Scientist: The surface this nanobody covers is a helix and a nearby loop running into a strand, on a VOC family virulence protein from unclassified Anderseniella.

The target sequence is: MTRITLDHCVIHVSDWEKARAFYVDVMGAEAIEFGNGYQFRWGEQQLNIHGPDQHGSPVAKVPVMPGNSDLCFRWHGPVSGAIEHLQAHNITIEEGPCERHGAMGPGTSVYFRDPDGSLMEFMSYE

The starting nanobody, numbered sequentially rather than by an antibody scheme, is: EVQLVESGGGLVQAGGSLRLSCVASGITIESALMAWYRQPPGNERDWVATIYKTFTAYADSVKGRFTVSRDNAKNTLYLQMNSLEPEDTATYYCWDVDNNIWGQGTLVTVSS

Computed backbone of the complex, before any changes:
Amino acid sequence: MTRITLDHCVIHVSDWEKARAFYVDVMGAEAIEFGNGYQFRWGEQQLNIHGPDQHGSPVAKVPVMPGNSDLCFRWHGPVSGAIEHLQAHNITIEEGPCERHGAMGPGTSVYFRDPDGSLMEFMSYE
Amino acid sequence: EVQLVESGGGLVQAGGSLRLSCVASGITIESALMAWYRQPPGNERDWVATIYKTFTAYADSVKGRFTVSRDNAKNTLYLQMNSLEPEDTATYYCWDVDNNIWGQGTLVTVSS
Repeated sequence: MTRITLDHCVIHVSDWEKARAFYVDVMGAEAIEFGNGYQFRWGEQQLNIHGPDQHGSPVAKVPVMPGNSDLCFRWHGPVSGAIEHLQAHNITIEEGPCERHGAMGPGTSVYFRDPDGSLMEFMSYE
Repeated sequence: EVQLVESGGGLVQAGGSLRLSCVASGITIESALMAWYRQPPGNERDWVATIYKTFTAYADSVKGRFTVSRDNAKNTLYLQMNSLEPEDTATYYCWDVDNNIWGQGTLVTVSS
């Protein structure tokens, strides 16, 4: 019986509307309006977002900042579909396909960036 | 059954060029997601280049020196390698990514 599941992580973005366009259109999130910005949700997990003028307490010892995230999302399908998707949205693929190890074991990944330069990854197990 | 057979490896002096070939059967290479990898002696396989339809991508270490291409009539994938360096010494493999099929490799040795 599991009492703990991952609920959310926090990232920082420098521009709300660039982030919304990327995380909704490229990453497939549901945008949840919150204050003057958004949170981004996939089913029961989400990214909580610190925006340009965000102050917070408590914060990490090294705070989240634009571009300092390294995030992997599961691509449901063969990795060639992820490449087509990224190309359709004019996203540069920086590396891959590469064999990698994720939550479900061995998979195949491609790497790209969010608008702030955070490392983004689609991993396929198919 | 998908089969991939690499060829074109050999001994070459630093600064030289080679073209590697990967002849495919059991798939149509024009529509396949294909990649070149290399394994230096005693090391892990490293990504070199990817081609899928009109998309191409290269590792930073080979960008500007290597070019991936294909000849659809011959169902063959190529890797043109120019300005070769001793660090390019490796066994080179082609990979059909979505079917997870690897070739047996072709050895490239670059001497000083």

What holds them together?

Colleague: All structures and binding changes here are computed predictions, not observations. Binder L33, T50, W95 and V97 surround target P97, while binder Y37 and T50 hydrogen-bond to that loop's backbone. Along the helix, binder F55 covers target I83 and Q87, binder Y52 and K53 engage target E84, and binder D98 hydrogen-bonds to target S80.

Scientist: Is the nanobody mutant T50L, F55M, V97I a stronger binder, a weaker one, or unchanged?

Colleague: Much weaker, by prediction. Leucine cannot make threonine's side-chain hydrogen bond to target G96, methionine replaces the ring against target I83, Q87 and I93, and isoleucine adds bulk beside target P97. No reliable pose emerges to show which matters.

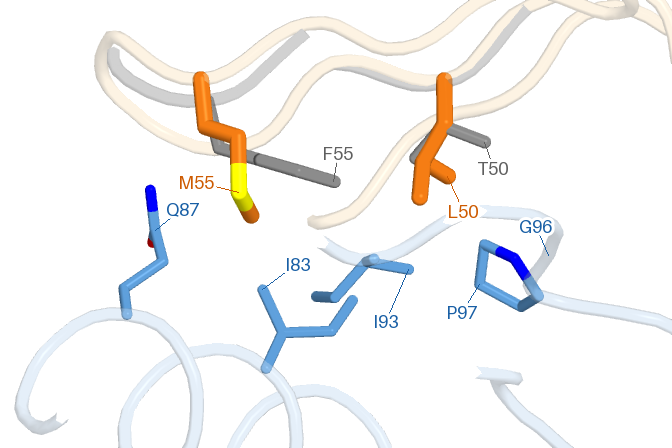
Binder F55M and T50L are overlaid on the earlier pose near target I83, I93 and P97, with old side chains gray, new ones orange and target residues blue. Dashes in these pictures mark polar contacts in a single prediction; only those that persist from model to model count as bonds in the text.

Scientist: Does the F55Y, V97Y, D98P mutant gain or lose affinity?

Colleague: It loses a great deal of predicted affinity, and its placement is uncertain. Proline cannot reproduce aspartate's hydrogen bonding to target S80, and tyrosine may be too large for valine's place against target P97.

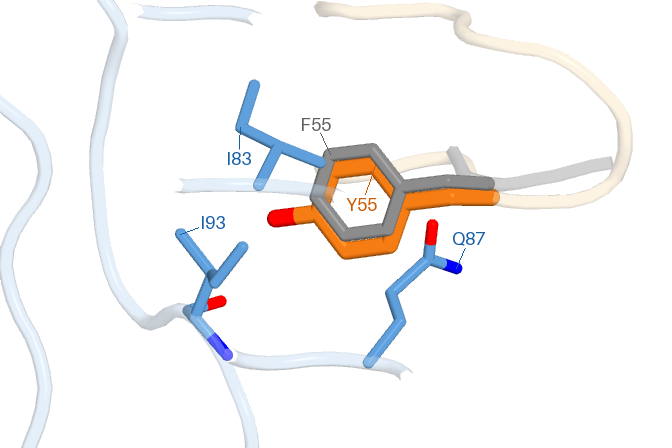
Binder F55Y is overlaid on the earlier pose beside target I83, Q87 and I93.

Scientist: Label T50L, F55I, Y58F as a gain, a loss or neutral for binding.

Colleague: A predicted gain, and this mutant becomes the incumbent. In CDR2, L50 gives up the hydrogen bond to target G96 but reaches target I83 and I93 as well as P97. Binder I55 keeps target I83 and Q87 and exchanges I93 for E84, while binder position 58 makes no lasting contact either way.

Elsewhere, binder A35 now meets target P97, and binder W47 hydrogen-bonds to the target G96 backbone. Binder L33 leaves target V79, and binder Y52 and D98 lose hydrogen bonds to the side chains of target E84 and S80, respectively. Better burial of the hydrophobic patch plausibly outweighs those losses, though no edit is isolated.

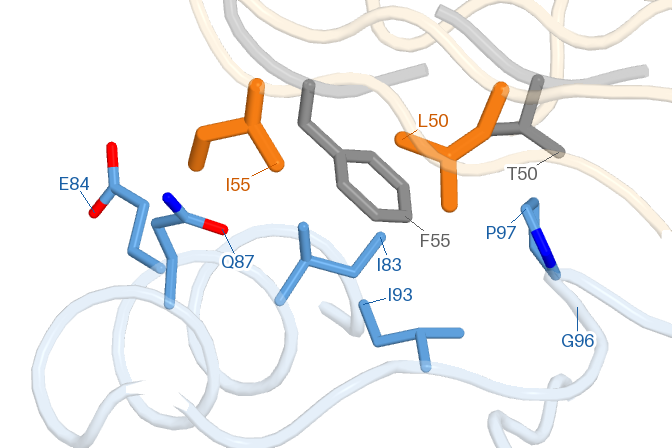
Binder F55I and T50L appear with target I83, E84, I93 and P97.

Scientist: Is L33H, L50V, K53I predicted to improve on the new incumbent?

Colleague: No, it is a large step backward, with no dependable pose. Isoleucine cannot keep lysine's salt bridge to target E84. Histidine brings polarity to target I83 and P97, and valine may be too short to span the patch that binder L50 covers.

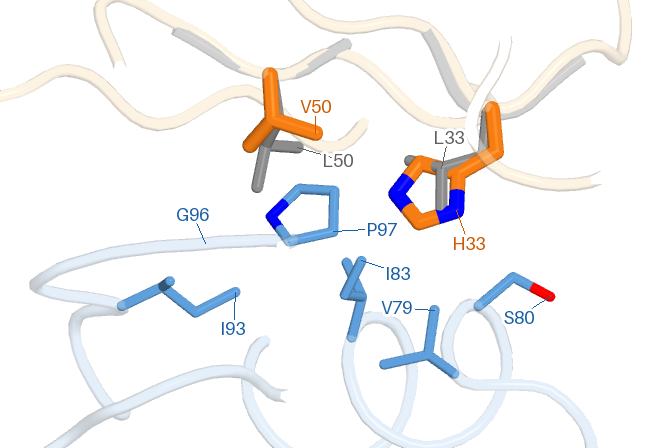
Binder L33H and L50V are overlaid on the earlier pose near target S80, I83, I93 and P97.

Scientist: Is binding gained or reduced with Y52W, K53R, I55L?

Colleague: Sharply reduced, in the prediction. Binder W52 still lies against target S80 and E84 and adds a hydrogen bond to the latter, and binder R53 keeps the salt bridge. Binder L55 retains target I83 and Q87 but loses E84. These modest changes do not explain so large a drop.

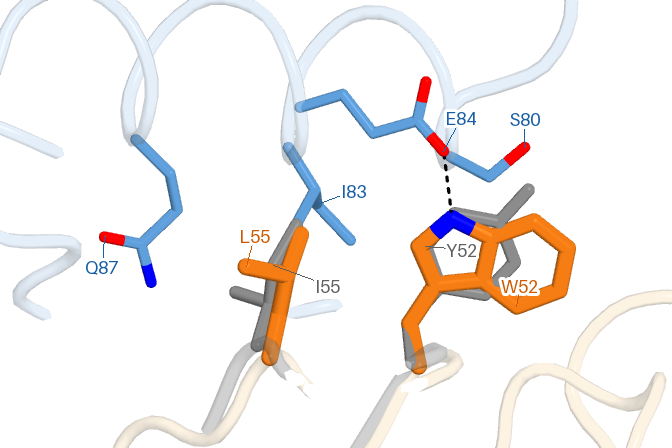
Binder I55L and Y52W appear with target S80, I83, E84 and Q87.

Scientist: Sort Y52T, W95L, N100L as stronger, weaker or unchanged.

Colleague: Far weaker, as modelled, with no clear placement. Binder N100 only grazes target E99, so the likelier cost is losing aromatic surface: tyrosine against target S80 and E84, and tryptophan against target P97 and E99.

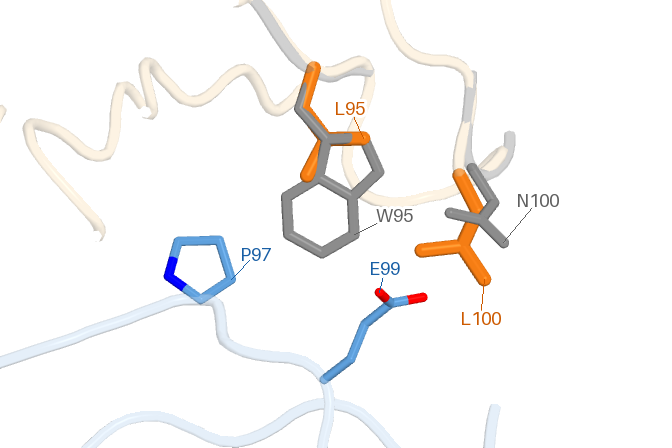
Binder W95L and N100L are overlaid on the earlier pose beside target P97 and E99.

Scientist: Tell me whether L50T, Y52K, K53G gains or loses affinity.

Colleague: It is predicted to lose heavily, and its contacts are unresolved. Threonine is accommodated in the starting design, but restoring it probably surrenders leucine's reach to target I83 and I93. Glycine removes the salt bridge to target E84, and a lysine replacing the neighbouring ring may not recover it.

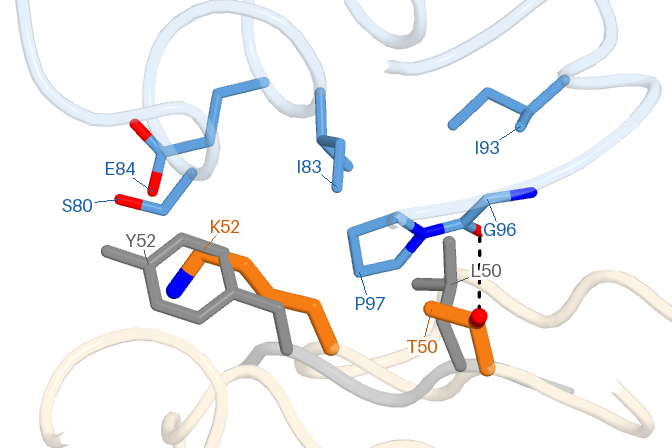
Binder L50T and Y52K appear with target S80, I83, E84 and P97.

Scientist: Gain, loss or neutral for K53L, A57F, N100G?

Colleague: A large computed loss, without a trustworthy pose. Leucine offers no charge to target E84, and phenylalanine may crowd target I93, where the small binder A57 fits. Glycine also removes a side chain that just brushes target E99.

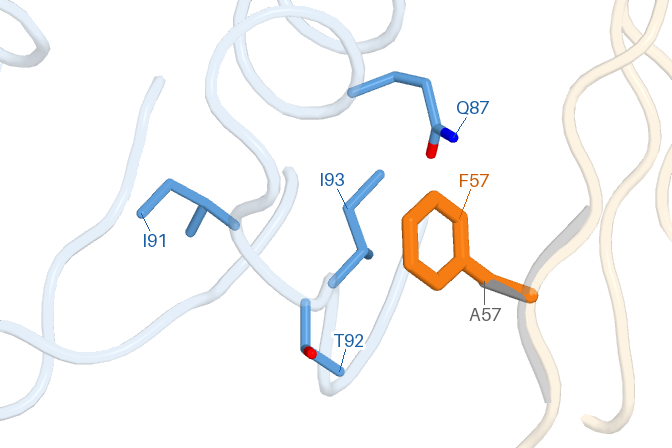
Binder A57F is overlaid on the earlier pose near target Q87, T92 and I93.

Scientist: Should we expect L50I, W95F, V97S to improve on the incumbent?

Colleague: No, the prediction is a major setback. All the replaced residues touch target P97. Different branching, a smaller ring and a polar serine could together loosen the enclosure around it, though the new arrangement is uncertain.

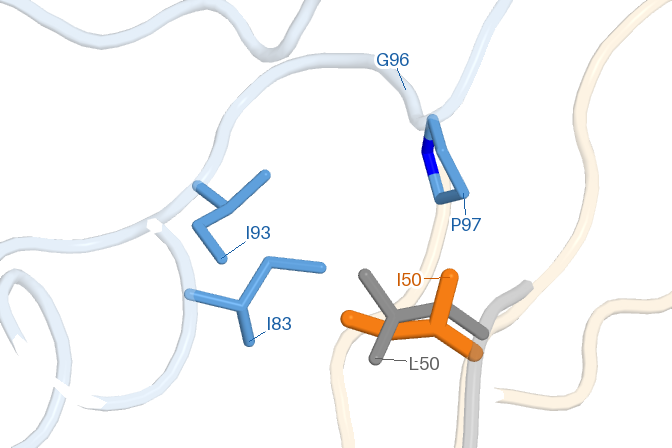
Binder L50I appears with target I83, I93, G96 and P97.

Scientist: Do L33R, Y52V and V97I increase or reduce binding?

Colleague: They greatly reduce predicted binding and leave no settled pose. Arginine puts a charge where CDR1's leucine meets target S80, I83 and P97, which is probably costly to bury. Valine also offers the target helix less surface than tyrosine does.

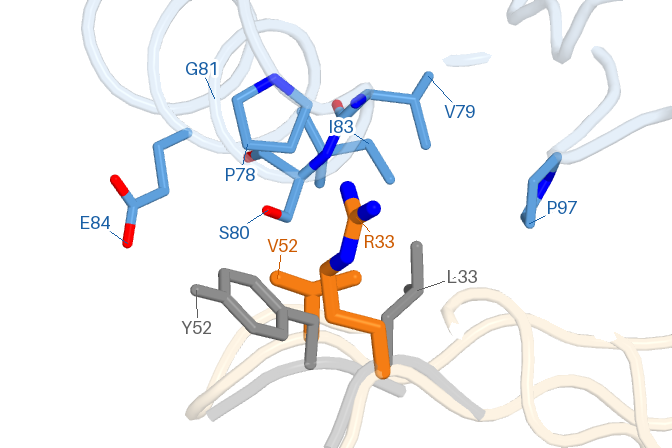
Binder L33R and Y52V are overlaid on the earlier pose near target S80, I83, E84 and P97.

Scientist: Where does L33V, Y52K, W95Y belong: stronger, weaker or unchanged?

Colleague: Much weaker, by computation, and it cannot be placed reliably. Valine and tyrosine shrink side chains that touch target P97. Lysine might attract target E84, but it lacks the flat face that binder Y52 rests on the helix.

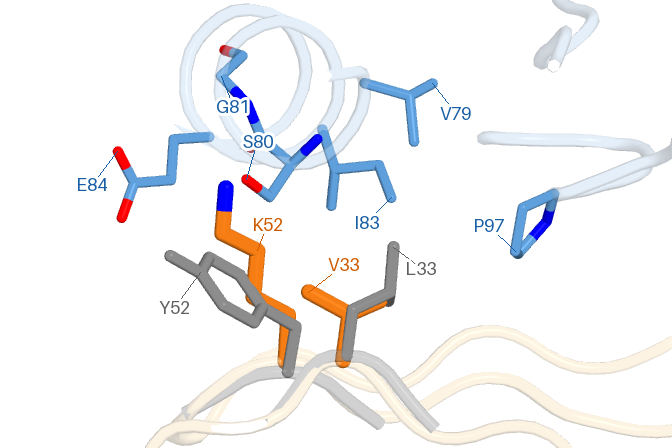
Binder Y52K and L33V are overlaid on the earlier pose near target S80, I83, E84 and P97.

Scientist: Does L50M, Y52T, I55G gain affinity or lose it?

Colleague: Expected affinity falls steeply, and the pose is in doubt. Threonine and glycine strip away much of CDR2's cover over target S80, I83, E84 and Q87. Methionine stays hydrophobic, but its flexibility may suit the patch around target I93 less well.

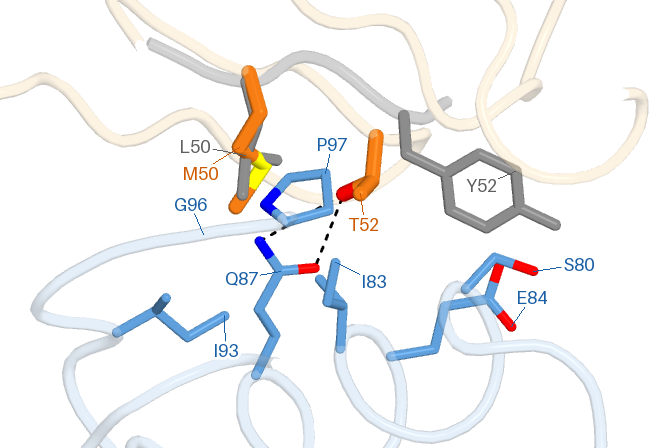
Binder L50M and Y52T appear with target S80, I83, E84 and I93.

Scientist: How would you label A57L, W95F, V97I: gain, loss or neutral?

Colleague: A severe predicted loss. These edits add bulk against target I93 and redistribute it around target P97. Without a credible pose, I can only infer that shape matters here as well as hydrophobicity.

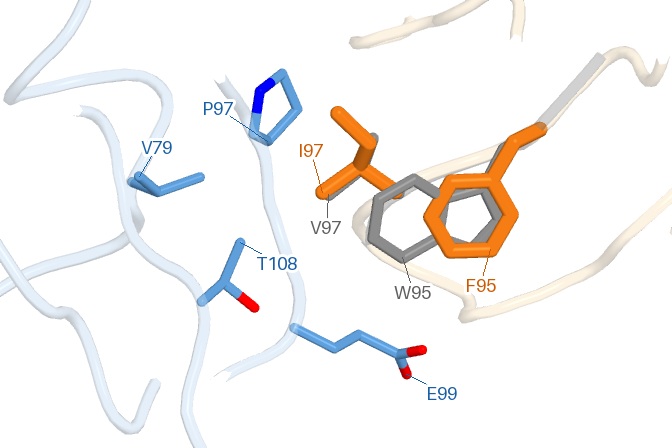
Binder V97I and W95F are overlaid on the earlier pose near target V79, P97 and E99.

Scientist: Is S31D, A32S, I55R a predicted improvement?

Colleague: No, it falls far behind, with no well-defined placement. Binder S31 and A32 have no steady hold on the target, whereas binder I55 sits against target I83, E84 and Q87. A long, charged arginine may fit poorly there despite the nearby glutamate.

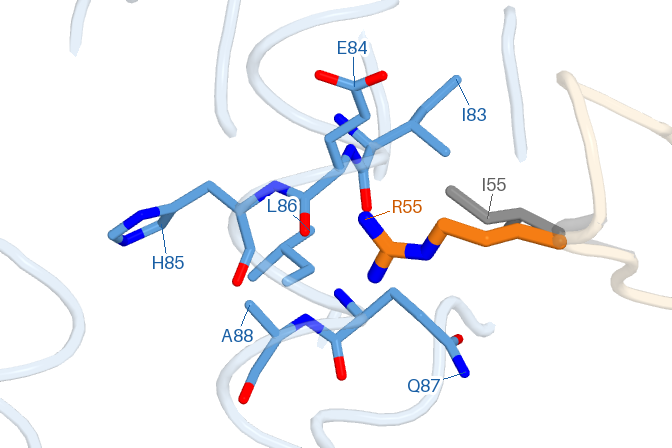
Binder I55R is overlaid on the earlier pose beside target I83, E84 and Q87.

Scientist: With L33I, Y52P, I55L, is binding gained or reduced?

Colleague: Greatly reduced, as modelled, and the new contacts are unclear. Proline removes the ring against target S80 and E84 and may distort CDR2. The other edits preserve size but alter branching beside target I83.

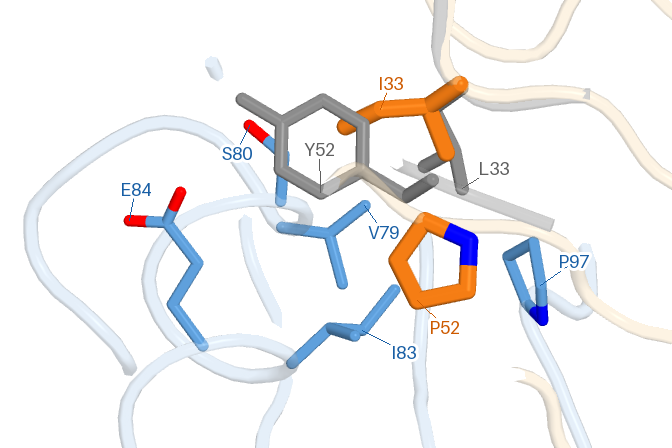
Binder L33I and Y52P are overlaid on the earlier pose near target S80, I83, E84 and P97.

Scientist: Stronger, weaker or no change for S31D, A32S, T54E?

Colleague: Stronger, by prediction, so these edits join the incumbent. None of these positions contacts the target steadily before or after, so direct contacts do not explain it. Added negative charge or altered loop preferences might contribute. S31D and A32S also appear in the I55R mutant, which points toward arginine as the problem there, although T54E differs too.

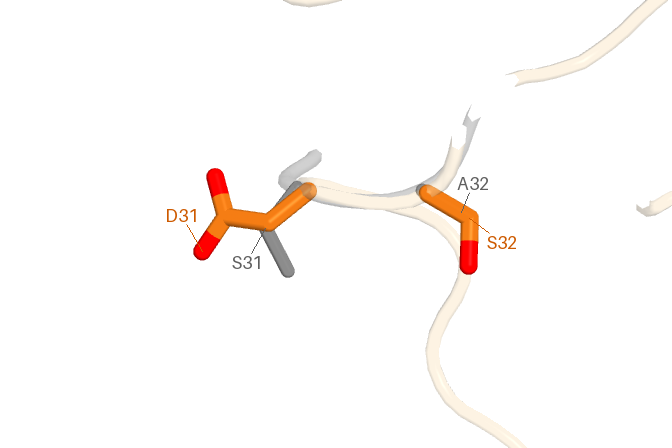
Binder S31D and A32S are shown, with no target residue close enough to draw.

Scientist: Does the L33I, L50T, K53G mutant gain or lose affinity?

Colleague: It loses much of its predicted affinity and has no convincing pose. Glycine removes the charge paired with target E84, while isoleucine and threonine probably fit target I83 and P97 less fully than the leucines do.

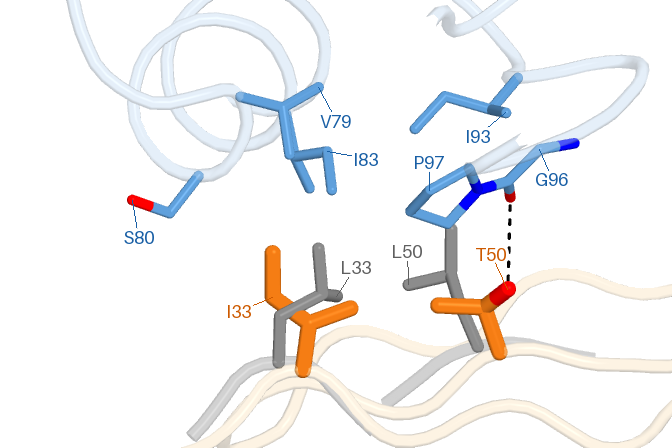
Binder L33I and L50T appear with target I83, I93, G96 and P97.

Scientist: Which design is best overall?

Colleague: The one carrying T50L, F55I and Y58F together with S31D, A32S and T54E. It is predicted to bind far better than the start, with moderate confidence in its interface.

Its sequence is: EVQLVESGGGLVQAGGSLRLSCVASGITIEDSLMAWYRQPPGNERDWVALIYKEITAFADSVKGRFTVSRDNAKNTLYLQMNSLEPEDTATYYCWDVDNNIWGQGTLVTVSS

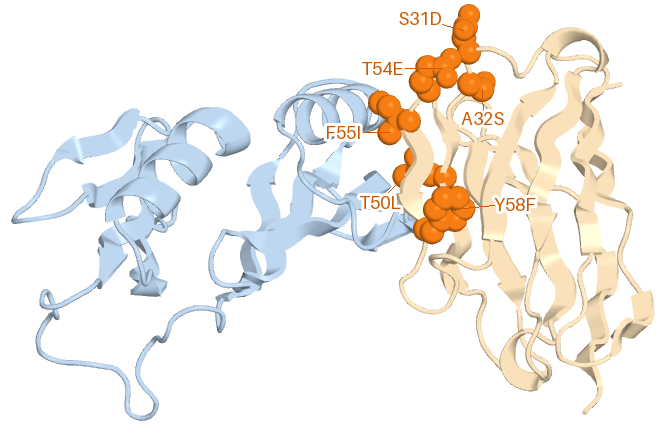
The whole final complex shows the target in pale blue and the binder in pale orange, with side chains that differ from the start as orange spheres.

Scientist: What does this target want from a binder?

Colleague: The predictions favor closely fitted hydrophobic cover over target I83, I93 and P97, supplied by binder L33, L50 and I55, with binder A35, W95 and V97 completing the surround of the proline. Framework Y37 and W47 provide hydrogen bonds to the target loop's backbone. On the helix, the favored pairing is aromatic binder Y52 against target S80 and E84, with positive binder K53 meeting that glutamate. Polar or acidic residues are favored as a set at binder positions 31, 32 and 54, outside the contact surface.

Because the edits come in groups, individual preferences remain inferences. The predictions argue against putting charge on the hydrophobic patch, shrinking binder Y52 or W95, enlarging binder A57, or removing the salt bridge. Even conservative swaps at the interface fare poorly in combination, so side-chain shape appears to matter alongside chemical class.